The target is the Fe-S cluster biogenesis protein NfuA from Actinomycetota.

Target sequence: MPQVHDVQAAGSRVEALLADLGAPGDAATRAKAEELVRALVELYGAGLERIVEIVTEVRAAEVLRRLVDDRLVAGLLVLHDLHPLSAAERVRAALDTVRPYLGLHEGGVELLGVDEEGVVRLRLEGTCHGCPSSRITVTDAIERAVREAAPEVVRVDVEGVTDGRPELLQIRTRPPGPCPVPEPEAVP

Starting minibinder: QRRSLIAKILHEAAQLLFFHRAAKNPEEKEEVLEKMQKLWEKYKDVLAEDKSAENRFKMLLVLLEDAV

Predicted structure:
């Protein structure tokens, strides 16, 4: 994801300037300006690509690590599809990796998106059947996996929408402590 | 489809990165690095068809080799 302030601020300024050109109703001028912006972005993107390729070719791992971790540079790398793995790609891979260890079926946890503010939205399905404490444990493990895969994530929002989500019924009559032994429960 | 295969290759690489970060000792990290290298050798010709994907994978290799 682009870093919020530096890259976002530049993009917003460009959009504002383009909007000002379009306000007089001269579509040809705006189209030309958009073409100019695209050409410049492509030129600097190509330059950035060569820089990363050179760093990688000479195996300058410390330099590469600093580039991919720098807020401004990482934002540019993401913008140009040069970052080695996006936050969404890393989170999706982490979810697929931990899913079997949590006793979840394929699709039991699903990445809905990662927004520009760094909020990861997930949907949890299938593990919440009949056991609130199992759900809480799974949710905590998922959040840990997400944060390990994408340390830049600000917040993880888990939506338990599809499997008879429990909000009201779970706590009214159930004893504290262990759930009934559900068939899919896994040992941590 | 080449794009679907390339996406799967990068997804597998991302899973290996996750295992590498989660590994507790140098021996496990080295095992994951070896798997990443084998993935590269298996698919480098496919990745060469997409310069962006090839460059991204090469960056991952460099980063993982250094993190040992």

All structures here are models, and every effect on binding is predicted from them, not measured.

Trial 1 changes the binder's first helix with H11R and R21F. Their predicted effect is weaker binding than the starting design, our initial reference. H11 packs against target R92, A93 and D96 and hydrogen-bonds to D96, whereas R11 only grazes target E89 in a shifted pose. F21 loses the hydrogen bond from R21 to the target's A149 backbone. Either loss could contribute.

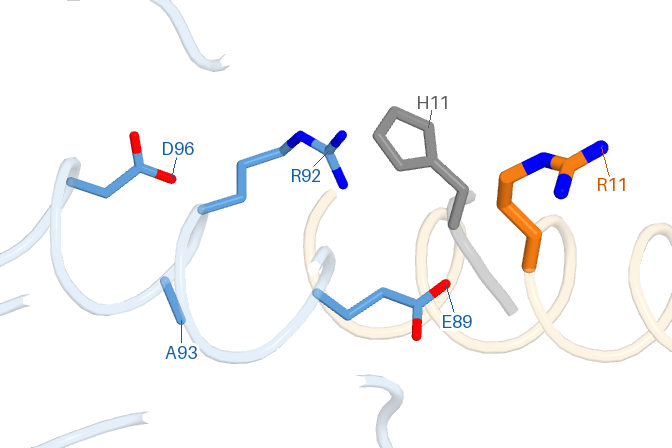
H11R near target E89, R92, A93 and D96, with the old side chain gray, the new one orange and target residues blue. Only one of the repeated predictions is pictured each time, with dashes for its possible hydrogen bonds; a bond that most other predictions lack is treated as absent in the text.

Trial 2 swaps in R56D on the third helix, and the binder ends up far weaker in the prediction. R56 hydrogen-bonds to the backbone of target H83 and P84, rests against P84 and forms a salt bridge with E89. Aspartate is shorter, cannot donate those bonds and would repel E89, which probably explains why no reliable pose emerges.

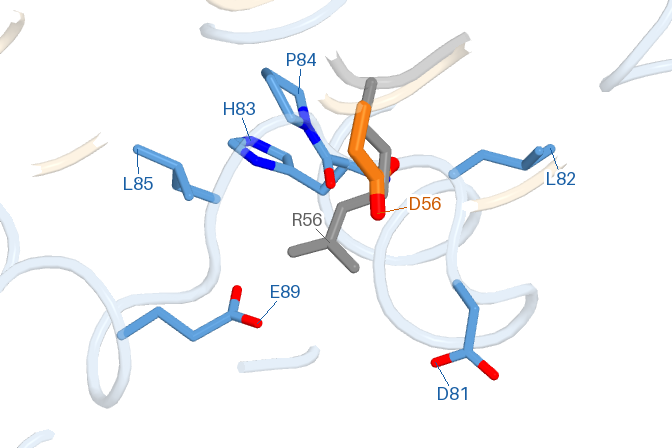
R56D laid onto the earlier design's pose, beside target H83, P84 and E89.

In trial 3, the A14G and Q15F variant is predicted to bind much worse. Glycine gives up most of A14's packing on target L85 and tends to destabilize helices. Phenylalanine cannot keep Q15's hydrogen bond to target T97. The pose moves, and both new residues merely brush the target.

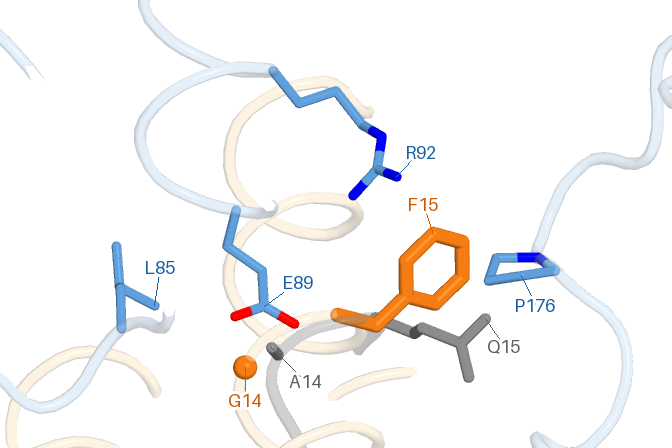
Q15F and A14G near target L85, E89 and R92, with the old binder laid onto the new pose.

For trial 4, calculations indicate that A22L with K58L is about neutral toward complex formation. Position 22 loses a faint contact with target E148, and position 58 still only skims target T56, so both seem peripheral. The pose shifts, with binder H11 trading its hydrogen bond to target D96 for one to E89. The reference stays.

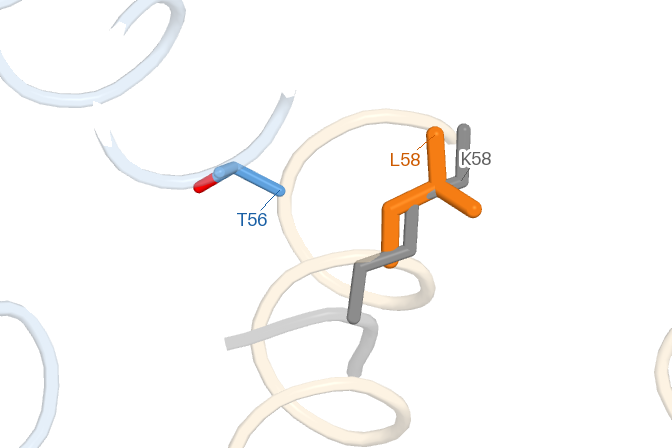
K58L beside target T56.

Trial 5 makes V32I in the second helix, and the predicted effect is stronger binding. Neither side chain steadily touches the target. Binder H11 and A14 move onto target E89, and F18 onto L85, but the same shift brings no gain in trial 4, so the contacts do not explain the result. Isoleucine might improve the binder's internal packing. This variant becomes the reference.

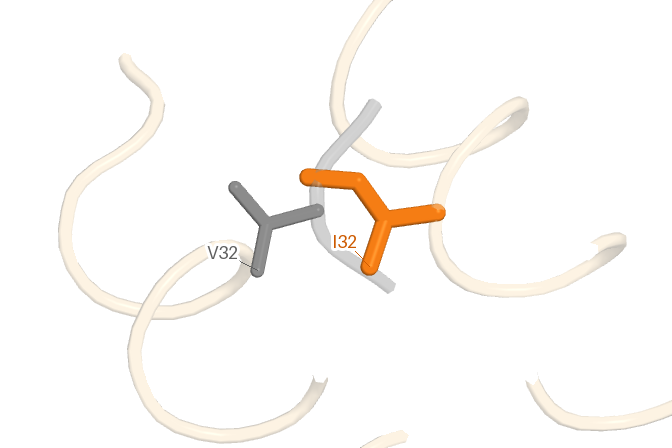
V32I, with no target residue close enough to draw.

Swap in K58N and E65D for trial 6, and the modelled binder ends up weaker. N58 remains marginal at target T56, and D65 keeps the salt bridge to target R59. Farther away, binder H11 and A14 lose their contacts with target E89. The local contacts offer no clear cause.

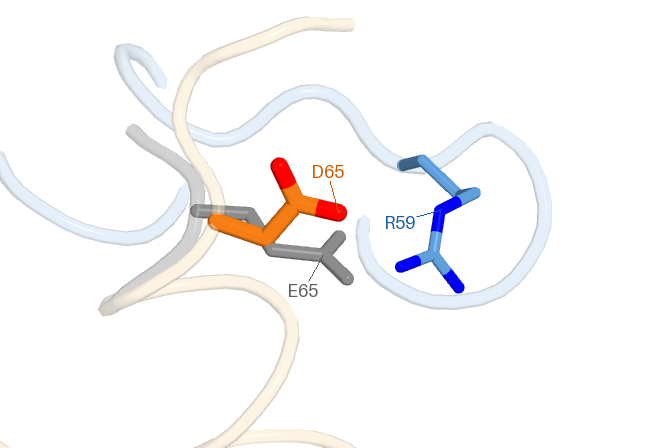
E65D and target R59, with the old binder laid onto the new pose.

The N55R and L61E variant of trial 7 is expected to bind better. N55 hydrogen-bonds to target E53, while the longer, positive R55 forms salt bridges with both E49 and E53. L61 hardly reaches target R59, but E61 pairs with its charge. Each change complements the nearby target surface, though their shares of the gain cannot be separated. Both enter the reference.

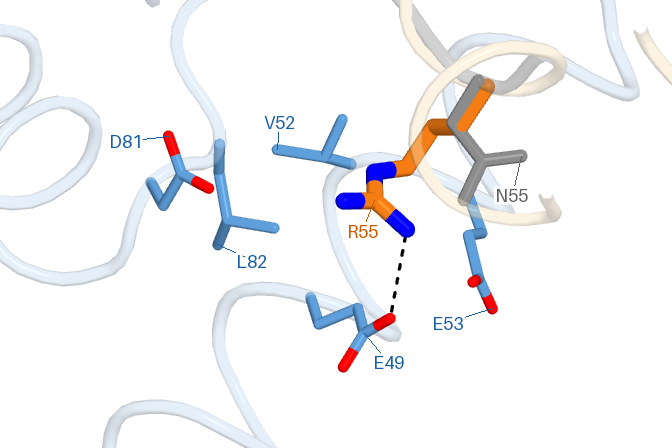
N55R among target E49, V52, E53, D81 and L82.

In trial 8, calculations indicate that A14S neither favors nor disfavors the complex. Serine keeps alanine's packing against target E89 and adds a hydrogen bond to it. An exposed hydrogen bond may gain little over those already made with water. The change is not kept.

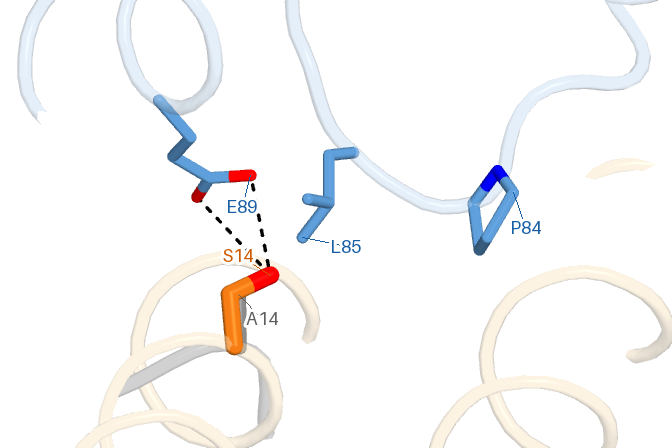
A14S near target P84, L85 and E89.

Trial 9 tries A14V, and predicted binding is neither stronger nor weaker. Valine reaches target L85 as well as E89, but binder F18 loses its packing on L85, so one contact may simply replace another. The reference retains alanine.

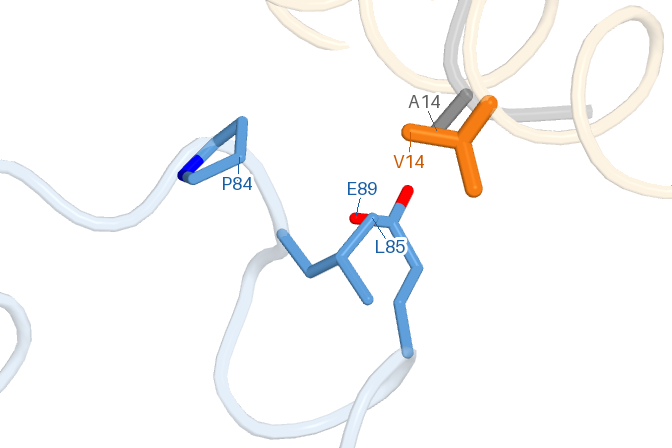
A14V near target P84, L85 and E89.

Trial 10 swaps in F18M, R56H, L63Q and D66Y, leaving a far weaker binder by prediction. No dependable pose is found. In the reference, F18 lies against target L85 and E89, R56 against P84, and L63 against L64 and R65, while D66 forms a salt bridge with target R65. Altering so much packing and charge at once obscures which change matters most.

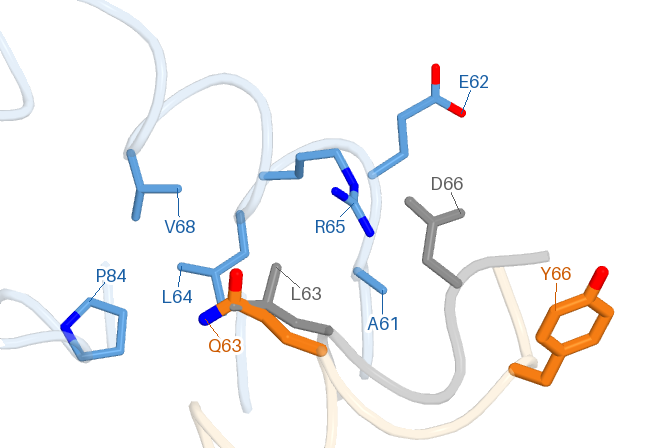
L63Q and D66Y near target A61, E62, L64 and R65.

Trial 11's variant, with K58M, M59G, L60Q and E65P, is computed to bind much worse. Binder M59 normally sits against target V52, L64 and P84, with L60 also on P84. Glycine and glutamine strip away much of that nonpolar surface, while proline removes the charge facing target R59 and may distort the helix. The model cannot place the binder with confidence.

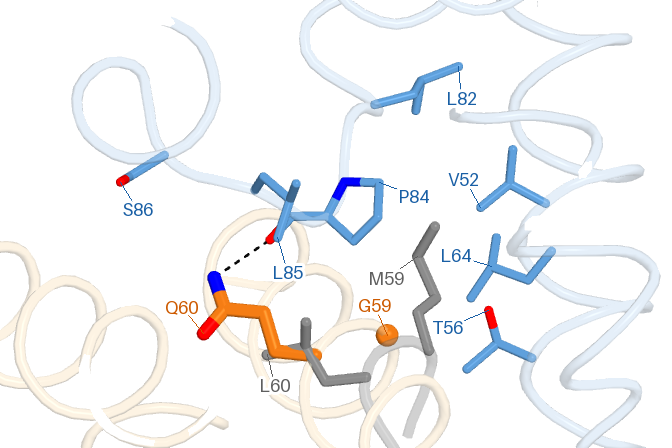
M59G and L60Q near target V52, L64 and P84.

Calculations for trial 12 indicate that S52T, E61L, L63G and E65P strongly disfavor the complex. T52 stays at the fringe of target D81, as serine does. Positions 61 and 65 lose their salt bridges to target R59, G63 loses the packing on target L64 and R65, and the unchanged D66 lets go too. This end of the helix appears to disengage.

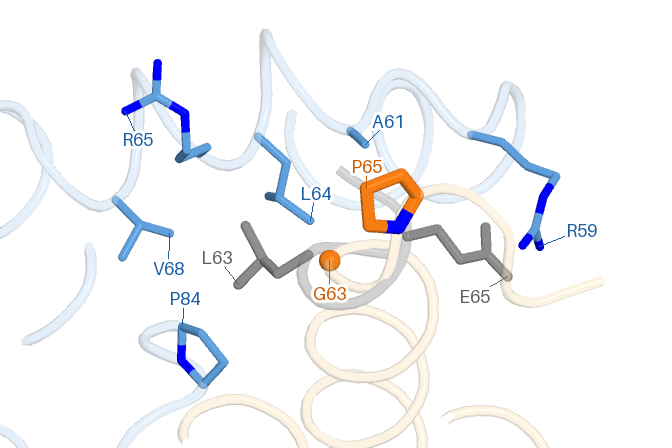
L63G and E65P near target R59, L64 and R65.

Trial 13 combines L60E, V62T, L63E and E65T, and the expected effect is much weaker binding. The reference uses L60, V62 and L63 to cover target P84, A61 and L64. Polar replacements would be costly to bury there, and T65 has no charge to offer target R59. No convincing pose results.

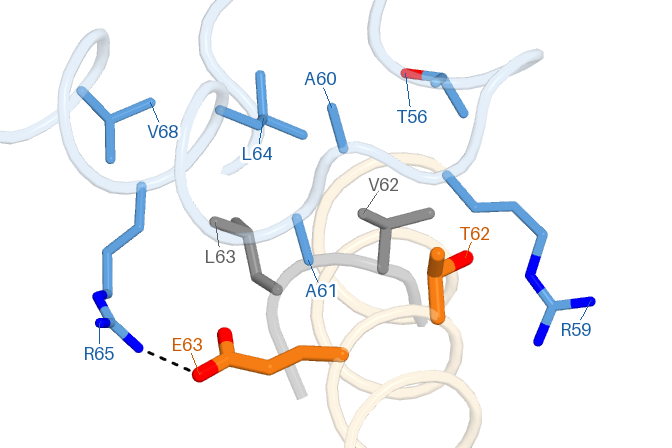
V62T and L63E near target R59, A61, L64 and R65.

Swap in V68E for trial 14, and the binder is predicted to bind much like the reference. This terminal valine only grazes target R65, and glutamate makes no lasting contact. An opposite charge on a probably mobile tail seems to add little, and it is not carried forward.

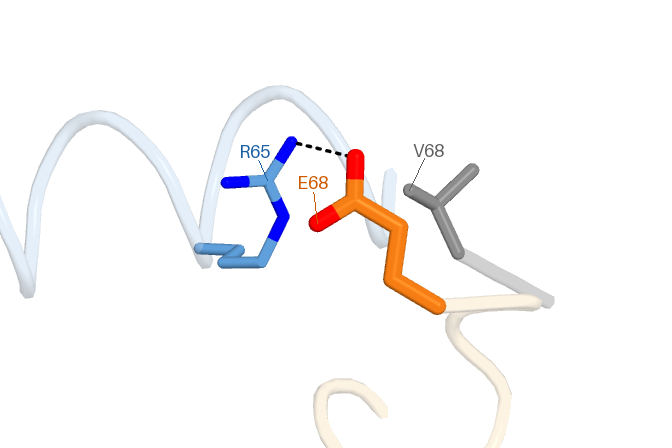
V68E and target R65.

In trial 15, the K58H, M59F, L60Y and D66L variant is expected to bind far worse. The modelled pose is unreliable. Rigid rings may not fit where M59 and L60 meet target P84, and L66 cannot form the salt bridge to target R65, though neither explanation is tested alone.

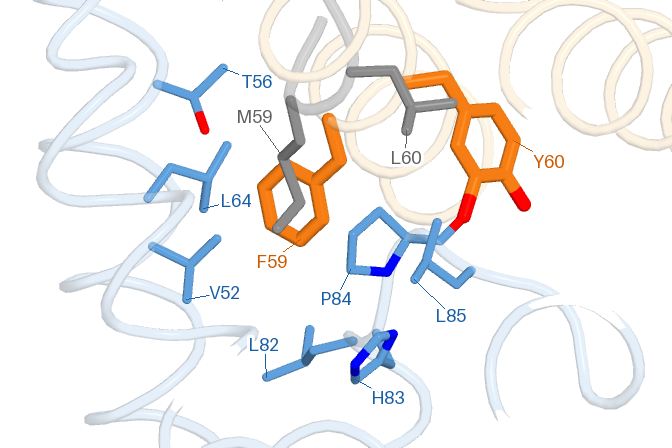
M59F and L60Y near target V52, L64 and P84.

For trial 16, calculations indicate that A14V, Q15E, L17F and S52K together favor the complex. Positions 15 and 17 previously have no stable contact, but E15 now forms a salt bridge with target R92 and F17 packs on target L85. K52 turns a glancing contact with target D81 into a salt bridge, while V14 stays against target E89. Since A14V alone is neutral, the gain probably involves the other changes. All four join the reference.

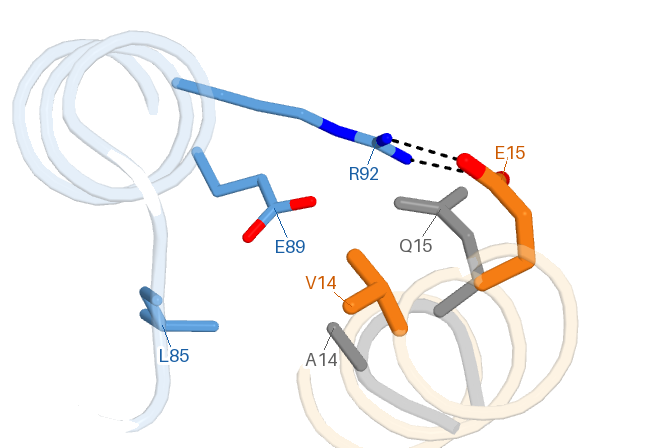
A14V and Q15E near target L85, E89 and R92.

Trial 17 introduces M59N, L60W, L63Y and D66V, and the computed effect is far weaker binding. Asparagine puts a polar group where M59 meets target V52, L64 and P84. The large rings may crowd target P84 and L64, and V66 removes the charge paired with target R65. Again the binder has no trustworthy placement.

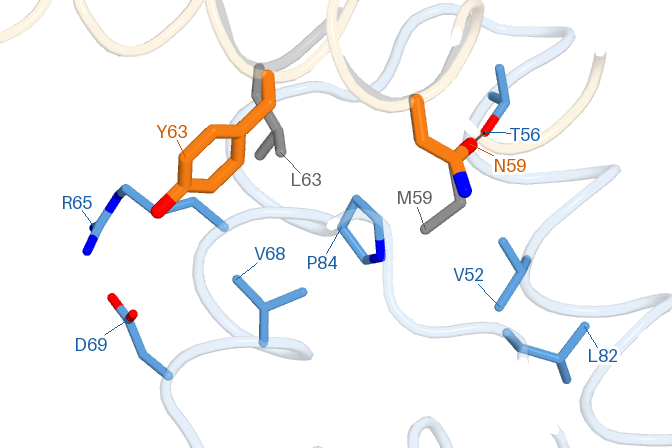
M59N and L63Y near target V52, R65 and P84.

Swap in M59L and E65D for trial 18, and the predicted binder ends up weaker. L59 still contacts target V52, L64 and P84, and D65 still pairs with target R59. However, binder R56 loses its packing on target P84, and D66 on A61. Shorter side chains may seat the helix less well. E65D also appears in trial 6, but never alone, so its role remains uncertain.

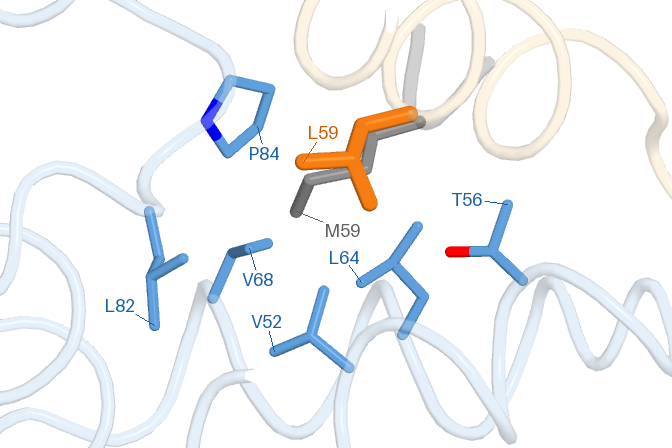
M59L near target V52, L64 and P84.

The best design comes from trial 16 and is predicted to bind far better than the start, with a confidently modelled interface. It carries A14V, Q15E, L17F, V32I, S52K, N55R and L61E.

Final sequence: QRRSLIAKILHEAVELFFFHRAAKNPEEKEEILEKMQKLWEKYKDVLAEDKKAERRFKMLEVLLEDAV

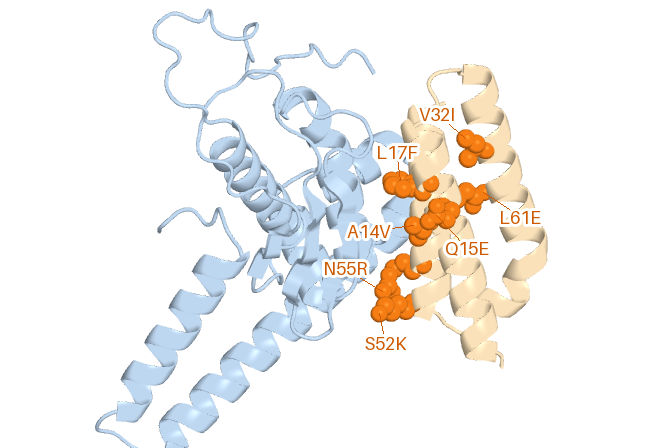
The final complex, with the target pale blue, the binder pale orange and side chains that differ from the start as orange spheres.

Against this target, the predictions favor a nonpolar center on the binder's third helix: M59, L60, V62 and L63 covering target V52, A61, L64 and P84. Binder R56 is the position most clearly implicated on its own, with a long, positive side chain reaching the target's P84 backbone and E89.

Around that center, they favor complementary charges. Binder K52 and R55 meet target D81 and E49, while binder E61 and E65 meet target R59, and D66 meets target R65. On the first helix, E15 pairs with target R92, F17 covers L85, and F18 lies against E89, R92 and A93. Position 14 accepts alanine, serine or valine, and isoleucine is preferred to valine at 32, away from the interface.

The predictions disfavor aspartate at binder position 56, as well as combinations that put glycine, polar groups or bulky rings into the nonpolar center, or proline at 65. Most of those changes come in groups, so the evidence speaks more firmly for preserving this surface as a whole than for any single residue within it.